The target was a cupin domain-containing protein from Actinomycetes.

Target sequence: MSIPPEAAAHDLAPHPEGGWYRRTWTSPVVVDTPRGARPSATAILYLLDGVSARHRVASAEVWLWHSGSPVELTVDDVPVVLDAARPQQVVGAGVWQSARLLGPEPALVSCVVSPGFDFADFEMA

Starting nanobody, numbered sequentially along the chain: QLQLVESGGGLVQAGGSMRLSCAASRNIIDFINGWHRQAPGKQRELVAKIFDEMAYYADSVKGRFTISRDNTKNTVYLQMNSLKVEDTAVYYCAAYSSSELGYYWGQGTQVTVSS

Predicted starting complex, target first:
């Protein structure tokens, strides 16, 4: 899989769901959850150059669109389009999600997960 | 399109160790790899999964089992230490591809832990 120029420019690596990412922030505040201790939030920079495969996270996640093509984010089978006019969408804890690119340019977004992301909380469909 | 073949199972005494191997027919660097097990009369359960530097273990095996991957050999390992009779099961190697949107499964290998 060749690295898109935009992913290289932001020092991004492959994400298990698809696309390219880098953890940019881990909150120093720790909270207890039924699944163990977690940072209160984590953030990534994420480049979508195709598909984010169907997955879920045990914590809530906010998608924040920055640039590129519009992104169709499907939340519990309901599609919404992220673009300059509607740049934000919350995905509730445990809710299935997927995403696809609606144009030729990779889309740059941020994803914030709260309580913070842990691989134990992540499930592919 | 991807074939997974488990090996290394067999009979072992409680307290013993065993290493399972899962050979993949092609490069698996972009896959999430896992080991699942199914005991008689029970549903298949996730034992461990790995992607890049991230690993997860079920509570029942944490501290005793280690998942690892050798990308140069396209092989996933499960090192099982301090085995208990309760670990007796058929162990399945799994791989998930986000680009192909699906799971691939091996045929399973039997692990039997005798008291």
């Amino acid at each position: 899989m060749s690295i898109p120029p935009e992913a290289a420019a932001h020092d991004l690596a492959p994400h298990p769901e698809g696309g390219w990412y880098r953890r940019t922030w881990t909150s120093p505040v720790v909270v207890d959850t039924p699944r163990g201790a977690r940072p209160s939030a984590t953030a990534i920079l994420y480049l979508l150059d195709g598909v984010s495969a169907r997955h879920r996270v045990a914590s809530a996640e906010v998608w924040l669109w920055h640039s590129g093509s519009p992104v169709e984010l499907t939340v519990d089978d309901v599609p919404v389009v992220l673009d300059a006019a509607r740049p934000q969408q919350v995905v509730g804890a445990g809710v299935w999600q997927s995403a696809r690119l609606l144009g030729p340019e990779p889309a740059l977004v941020s994803c914030v997960v709260s309580p913070g992301f842990d691989f134990a909380d992540f499930e592919m469909a | 399109q991807l074939q997974l073949v488990e090996s290394g199972g067999g009979l072992v005494q409680a307290g013993g160790s065993m290493r399972l191997s899962c050979a993949a027919s092609r490069n698996i660097i972009d896959f999430i790899n896992g080991w699942h097990r199914q005991a008689p009369g029970k549903q298949r359960e996730l034992v461990a999964k790995i992607f890049d530097e991230m690993a997860y273990y079920a509570d029942s095996v944490k501290g005793r089992f280690t998942i690892s991957r050798d990308n140069t050999k396209n092989t996933v390992y499960l090192q099982m230490n301090s085995l208990k009779v309760e670990d007796t099961a058929v162990y399945y190697c799994a791989a998930y591809s986000s680009s192909e949107l699906g799971y691939y499964w091996g045929q399973g290998t039997q692990v039997t832990v005798s008291s």

All structures and binding changes described here were computed, and none was confirmed by measurement.

The first mutant combined D to N at position 30, Y to A at position 96 and Y to S at position 103. It was predicted to lose affinity relative to the template, meaning the best design so far, here the starting nanobody. In the binder's CDR3, Y96 had rested against target M124 while Y103 hydrogen-bonded to that residue's backbone. D30, in CDR1, had only grazed target M1 and P14. The mutant could not be placed reliably on the target. Shrinking both tyrosines plausibly loosened the hold on M124, though no edit was isolated.

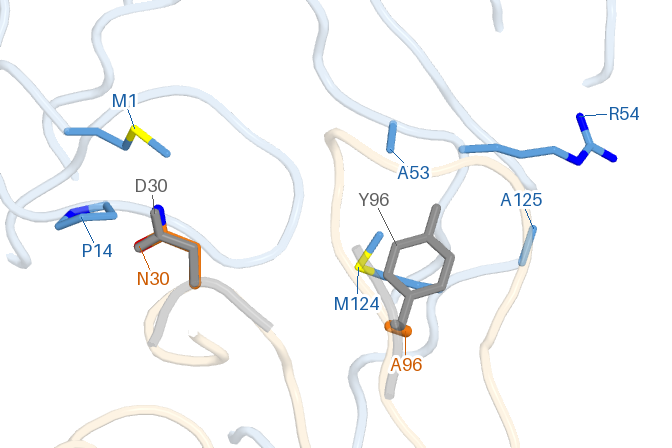
D to N at position 30 and Y to A at position 96 near target M1, P14 and M124, with old side chains gray, new ones orange and target residues blue. Only one of the repeated predictions is pictured each time, with dashes for its possible hydrogen bonds; the text counts only contacts that most of the models share.

With I to Y at position 50 and A to I at position 55, the nanobody was predicted to bind far more weakly than the template. Both original CDR2 residues had only brushed target F119, so lost contacts did not explain the drop. A bulky tyrosine might have disturbed the neighboring binder residues K49 and F51, but there was no dependable model to check this against.

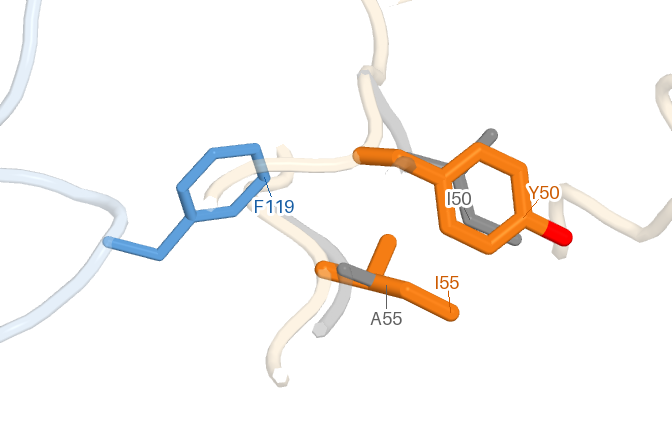
I to Y at position 50 and A to I at position 55 near target F119, overlaid on the template's pose.

For I to R at position 50, L to V at position 101 and Y to N at position 103, predicted affinity went down. Binder L101 had leaned on target A53, Y103 had bonded to the backbone of target M124, and I50 had made little contact. The new binding geometry was uncertain. The shorter CDR3 side chains may have fallen short of their partners, or the charge at position 50 may have fitted poorly.

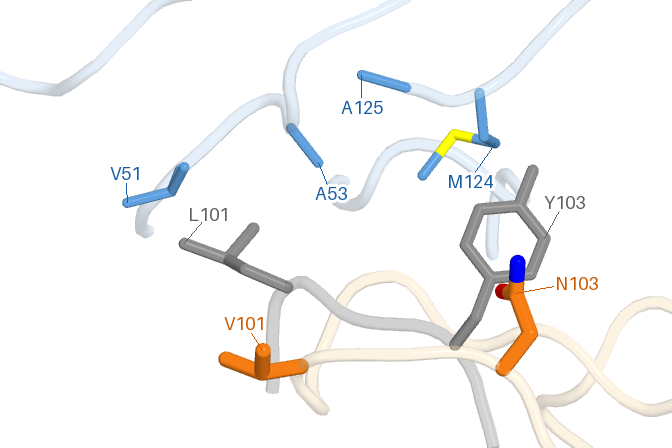
Y to N at position 103 and L to V at position 101, with target V51, A53, M124 and A125.

The mutant with I to S at position 50 and F to M at position 51, set against the template, was a far weaker binder in the prediction. Binder I50 had hardly reached the target, but F51 had nestled against target H15, P16 and F119. No trustworthy complex emerged. A flexible methionine may be a poor substitute for a flat ring among three cyclic side chains, although the serine could also have contributed.

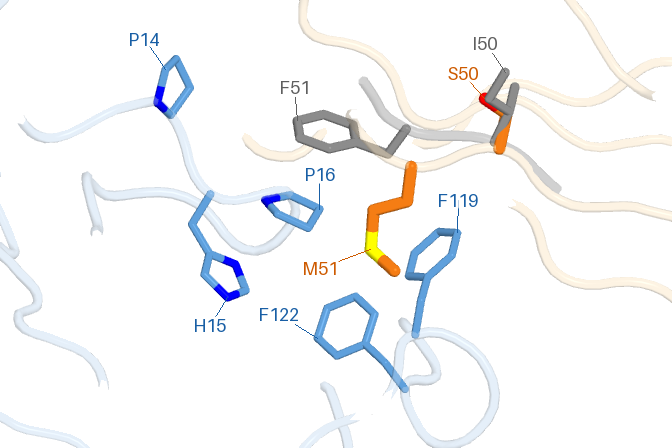
F to M at position 51 and I to S at position 50 near target H15, P16 and F119, overlaid on the template's pose.

In terms of predicted binding, I to Y at position 32 with Y to I at position 96 was a large step backward. Binder I32 had touched target P16 and M124, sharing the methionine with binder Y96. The swap preserved overall composition but left no reliable pose, which suggested that the placement of ring and branched chain around M124 mattered.

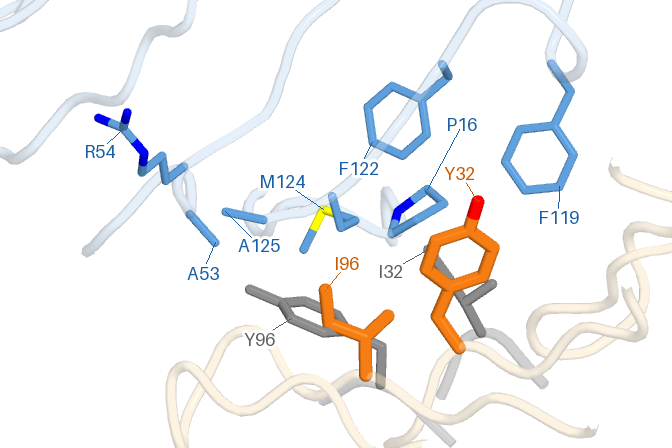
I to Y at position 32 and Y to I at position 96, with target P16, A53, F119 and M124.

The mutant carrying F to L at position 51 and M to V at position 54 was expected to lose much of its affinity. Both CDR2 residues had pressed against target F119, with F51 also covering target H15 and P16. The mutant's placement was unresolved. Both replacements were hydrophobic, so I would infer that this patch also needed the right shape and reach.

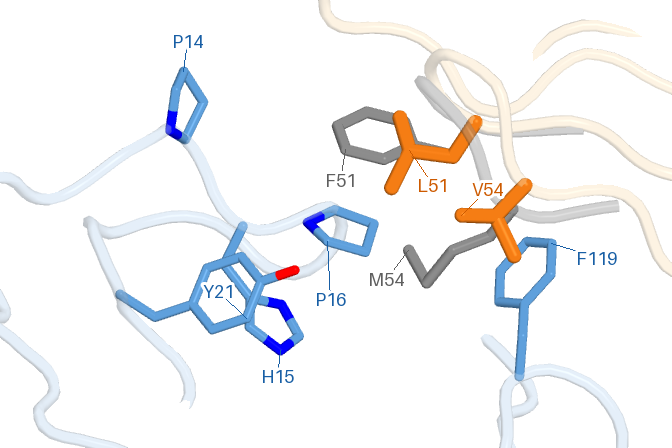
F to L at position 51 and M to V at position 54 near target H15, P16 and F119, overlaid on the template's pose.

Next came Y to E at position 96, S to R at position 98 and Y to F at position 103. This mutant was modelled as binding far more weakly than the template. The binder's tyrosines had engaged target M124, while S98 had bonded to the backbone of target P16 and touched E17. Glutamate is a poor partner for methionine, and phenylalanine lacks a hydrogen-bonding hydroxyl, but without a credible pose these remained possible causes only.

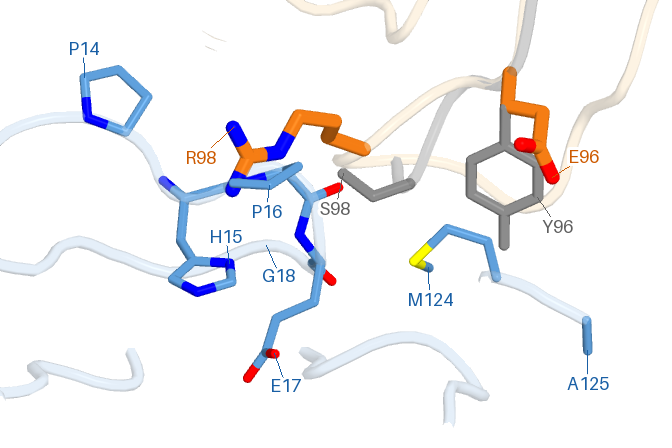
S to R at position 98 and Y to E at position 96 near target P16, E17 and M124, overlaid on the template's pose.

With K to V at position 49, S to T at position 98 and Y to R at position 103, computed affinity fell sharply. Binder K49 had lain along target F119 and hydrogen-bonded to the backbone of F119 and F122, which valine's side chain cannot do. Binder S98 and Y103 had also bonded to the target backbone, so several polar anchors changed together. No convincing complex was available to separate their effects.

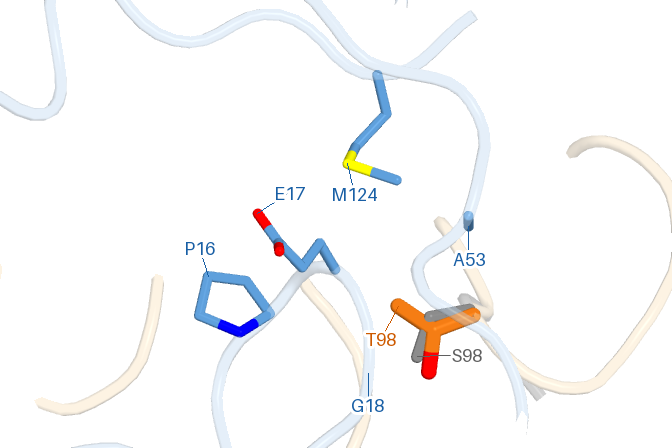
S to T at position 98 near target P16, E17 and G18, overlaid on the template's pose.

Set against the template, the single edit Y to L at position 56 gave a far weaker predicted binder. Y56, in CDR2, had covered target A120 in a helix. Although the mutant's orientation was uncertain, the loss belonged to this edit alone. A broad ring can probably cover a small alanine in a way that leucine cannot.

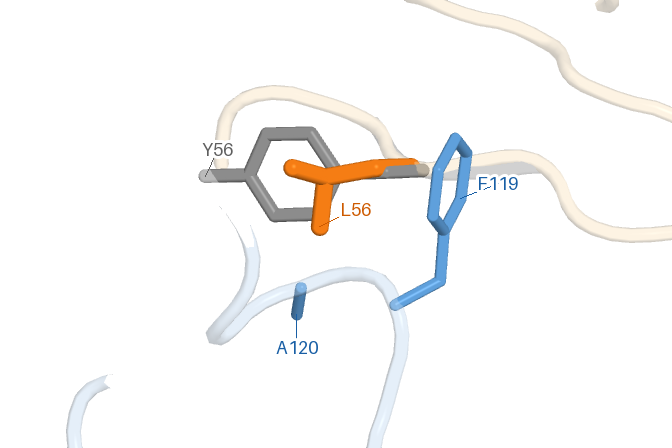
Y to L at position 56 near target F119 and A120, overlaid on the template's pose.

In terms of predicted binding, A to I at position 55 was an improvement, and this mutant became the template. Isoleucine only skimmed target F119, as alanine had, so the contacts did not explain the gain. A beta-branched residue may have steadied the stretch between binder M54 and Y56. The result also pointed to Y50, alone or in combination, as the trouble when the two edits were paired.

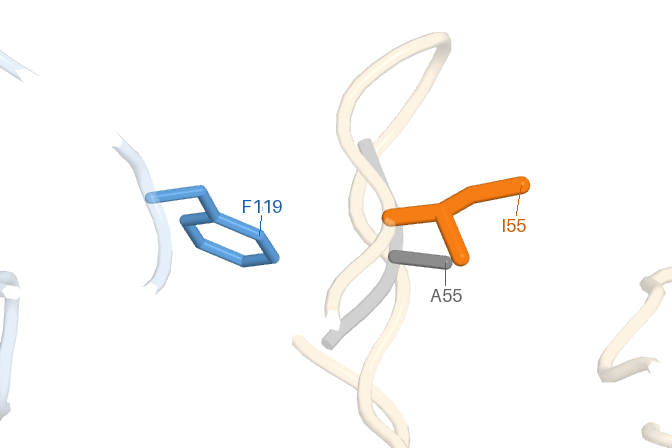
A to I at position 55 beside target F119.

On this template, Y to L at position 56 was predicted to cost a great deal of affinity. Binder Y56 had still been resting on target A120, and the leucine mutant again lacked a reliable pose. I55 evidently did not compensate for losing the tyrosine next door.

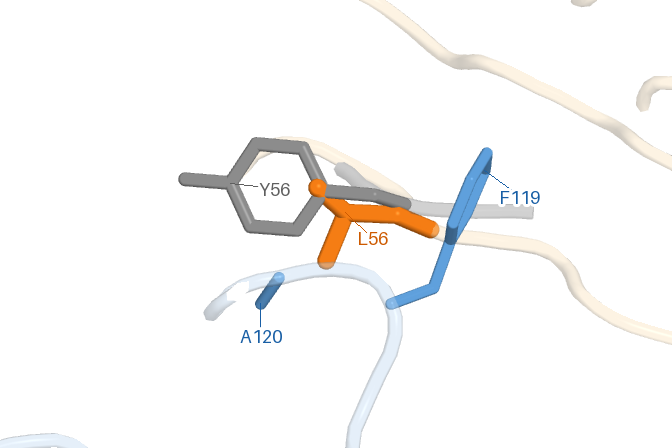
Y to L at position 56, with target F119 and A120.

Another mutant carried I to T at position 55, Y to R at position 96 and S to G at position 98. It was computed to bind more weakly than the template. Binder T55 still grazed target F119, R96 kept contact with target M124 and added a bond to the A125 backbone, and G98 bonded to target P16 through its own backbone.

Elsewhere, binder I32 gained target F119 and F122, but binder F51, M54 and L101 lost their contacts with target P14, P16 and A53, respectively. The new interactions apparently did not repay that lost packing, and glycine may also have loosened CDR3.

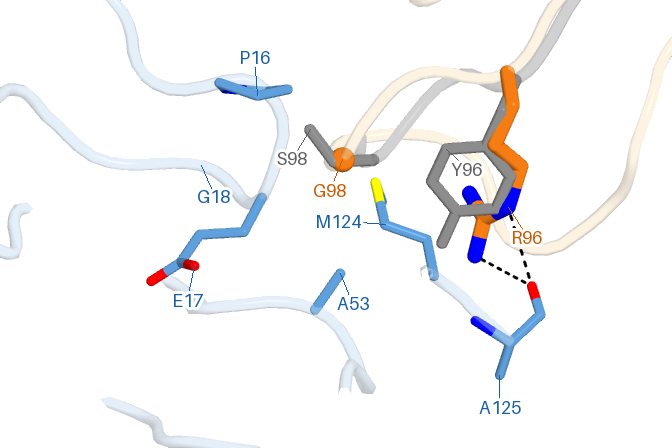
S to G at position 98 and Y to R at position 96, with target P16, E17, M124 and A125.

For N to V at position 33 with D to G at position 52, predicted affinity stayed about level, and the template was retained. Neither binder position made a lasting target contact before or after, consistent with the neutral result.

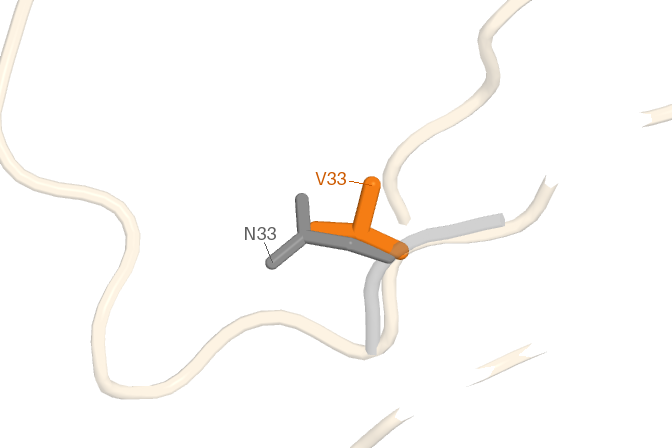
N to V at position 33, with no target residue close enough to be drawn.

The mutant with I to L at position 32, G to R at position 102 and Y to R at position 103, set against the template, was a far stronger predicted binder and replaced it. Binder L32 kept target M124 and exchanged P16 for F119. R103 hydrogen-bonded to the backbone of both target M124 and A125, where tyrosine had reached only M124. Arginine's length and multiple donors suit such a run of backbone oxygens.

Binder R102, like the glycine before it, had no steady partner, while Y56 gained target F119 and Y96 gained target A53. The credit belonged to the three edits as a set, especially since R103 had earlier appeared in a losing mutant with V49 and T98.

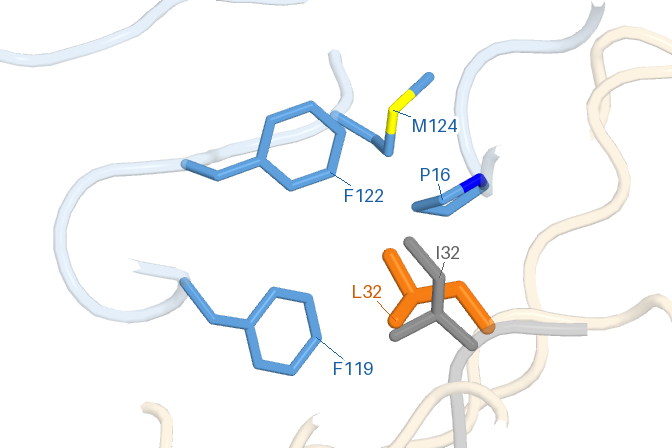
I to L at position 32, with target P16, F119, F122 and M124.

In terms of modelled binding, combining L to M at position 32, F to I at position 51 and S to D at position 98 was a major setback. In the template, binder L32 had bridged target F119 and M124, F51 had lain along target P14 to P16, and S98 had touched target E17 while bonding to the G18 backbone. The mutant had no well-defined pose. Losing the ring and putting an acid beside E17 were both plausible costs.

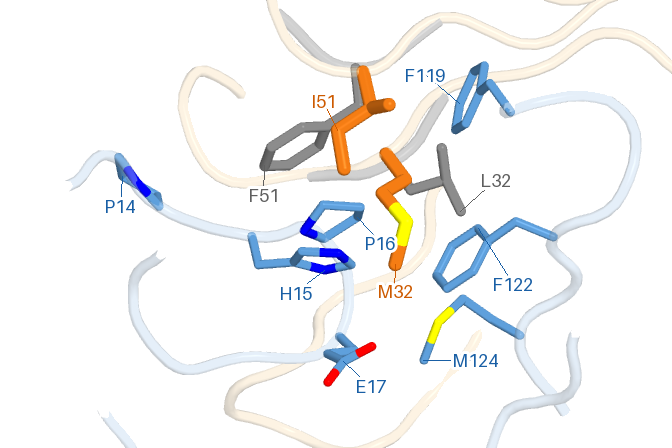
F to I at position 51 and L to M at position 32 near target P14, P16, F119 and M124, overlaid on the template's pose.

The mutant with I to L at position 55, L to H at position 101 and R to S at position 103 was predicted to suffer a large loss of affinity. Binder L55 still brushed target F119 and H101 still met target A53, but S103 lost the backbone bonds to target M124 and A125. Extra packing, by binder L32 on target P16 and F122 and by binder F51 on target F119, did not compensate. The missing bonds were the most visible explanation, though not an isolated one.

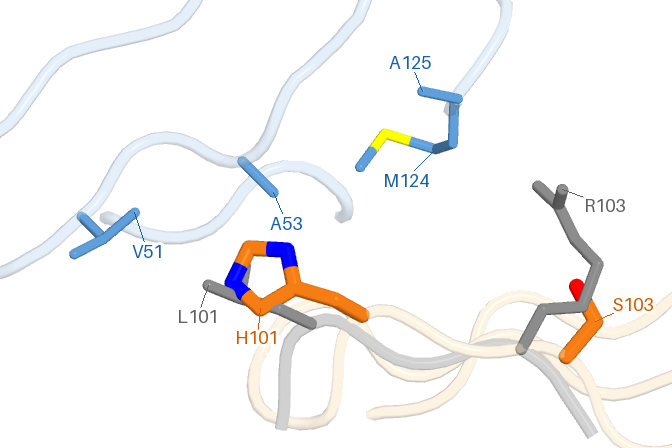
L to H at position 101 and R to S at position 103, with target V51, A53, M124 and A125.

With D to N at position 30 and D to G at position 52, predicted affinity rose, and both edits entered the template. Binder D30 had lacked a steady partner in the preceding template, whereas N30 lightly touched target M1 and P14. Position 52 stayed out of contact. So small a contact change explained little. Removing negative charge may have helped, but each edit had appeared earlier in other company without a gain, so context probably mattered.

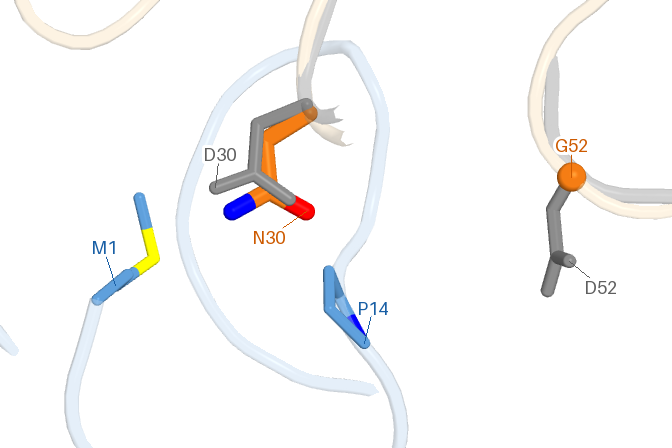
D to N at position 30 and D to G at position 52, with target M1 and P14.

A mutant pairing M to L at position 54 with S to R at position 98 was expected to bind more weakly than the template. Binder M54 had spanned target P16 and F119, whereas leucine reached only F119. Binder S98 had touched target E17 and bonded to the G18 backbone. R98 instead lay against target P14, P16 and G18 and bonded to the backbone of H15 and G19, while binder L101 picked up target V51. The broader contact may have been outweighed by the lost methionine bridge or the cost of ordering a long arginine.

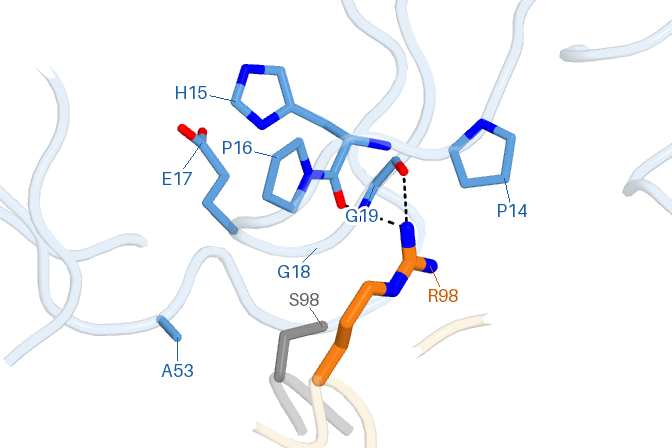
S to R at position 98, with target P14, H15, P16, E17, G18 and G19.

The best design overall carried N30, L32, G52, I55, R102 and R103. It had a confidently modelled interface and was predicted to bind far better than the starting nanobody.

Its sequence: QLQLVESGGGLVQAGGSMRLSCAASRNIINFLNGWHRQAPGKQRELVAKIFGEMIYYADSVKGRFTISRDNTKNTVYLQMNSLKVEDTAVYYCAAYSSSELRRYWGQGTQVTVSS

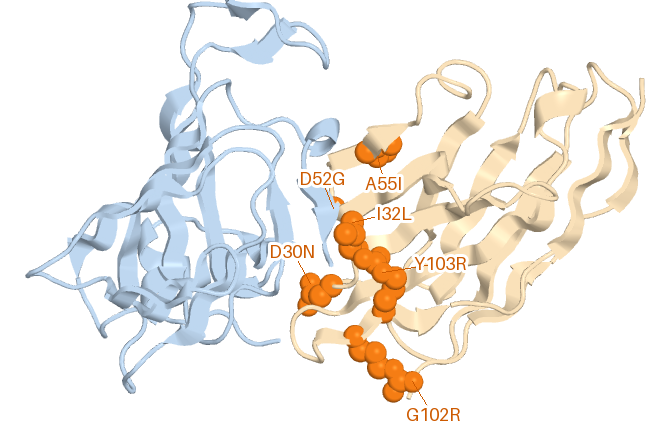
The whole final complex, with the target pale blue, the binder pale orange and side chains that differ from the start as orange spheres.

Taken together, the predictions favored hydrophobic packing around target P16, F119 and M124, secured by hydrogen bonds to the target backbone. In the binder's CDR2, that meant K49 bonding to target F119 and F122, aromatic F51 along target P14 to P16, a long M54 bridging target P16 and F119, and Y56 covering target F119 and A120. Single edits directly supported tyrosine over leucine at position 56 and isoleucine over alanine at position 55. The other preferences rested on combined edits.

In CDR1 and CDR3, the predictions favored aliphatic L32 and aromatic Y96 around target M124, a small polar S98 beside target E17 and G18, L101 against target A53, and a long donor, R103, reaching the backbone of target M124 and A125. They disfavored mutants that removed the rings at binder positions 51, 56 or 96, shortened the donors at 49 or 103, or replaced I50 or S98, even where new contacts appeared.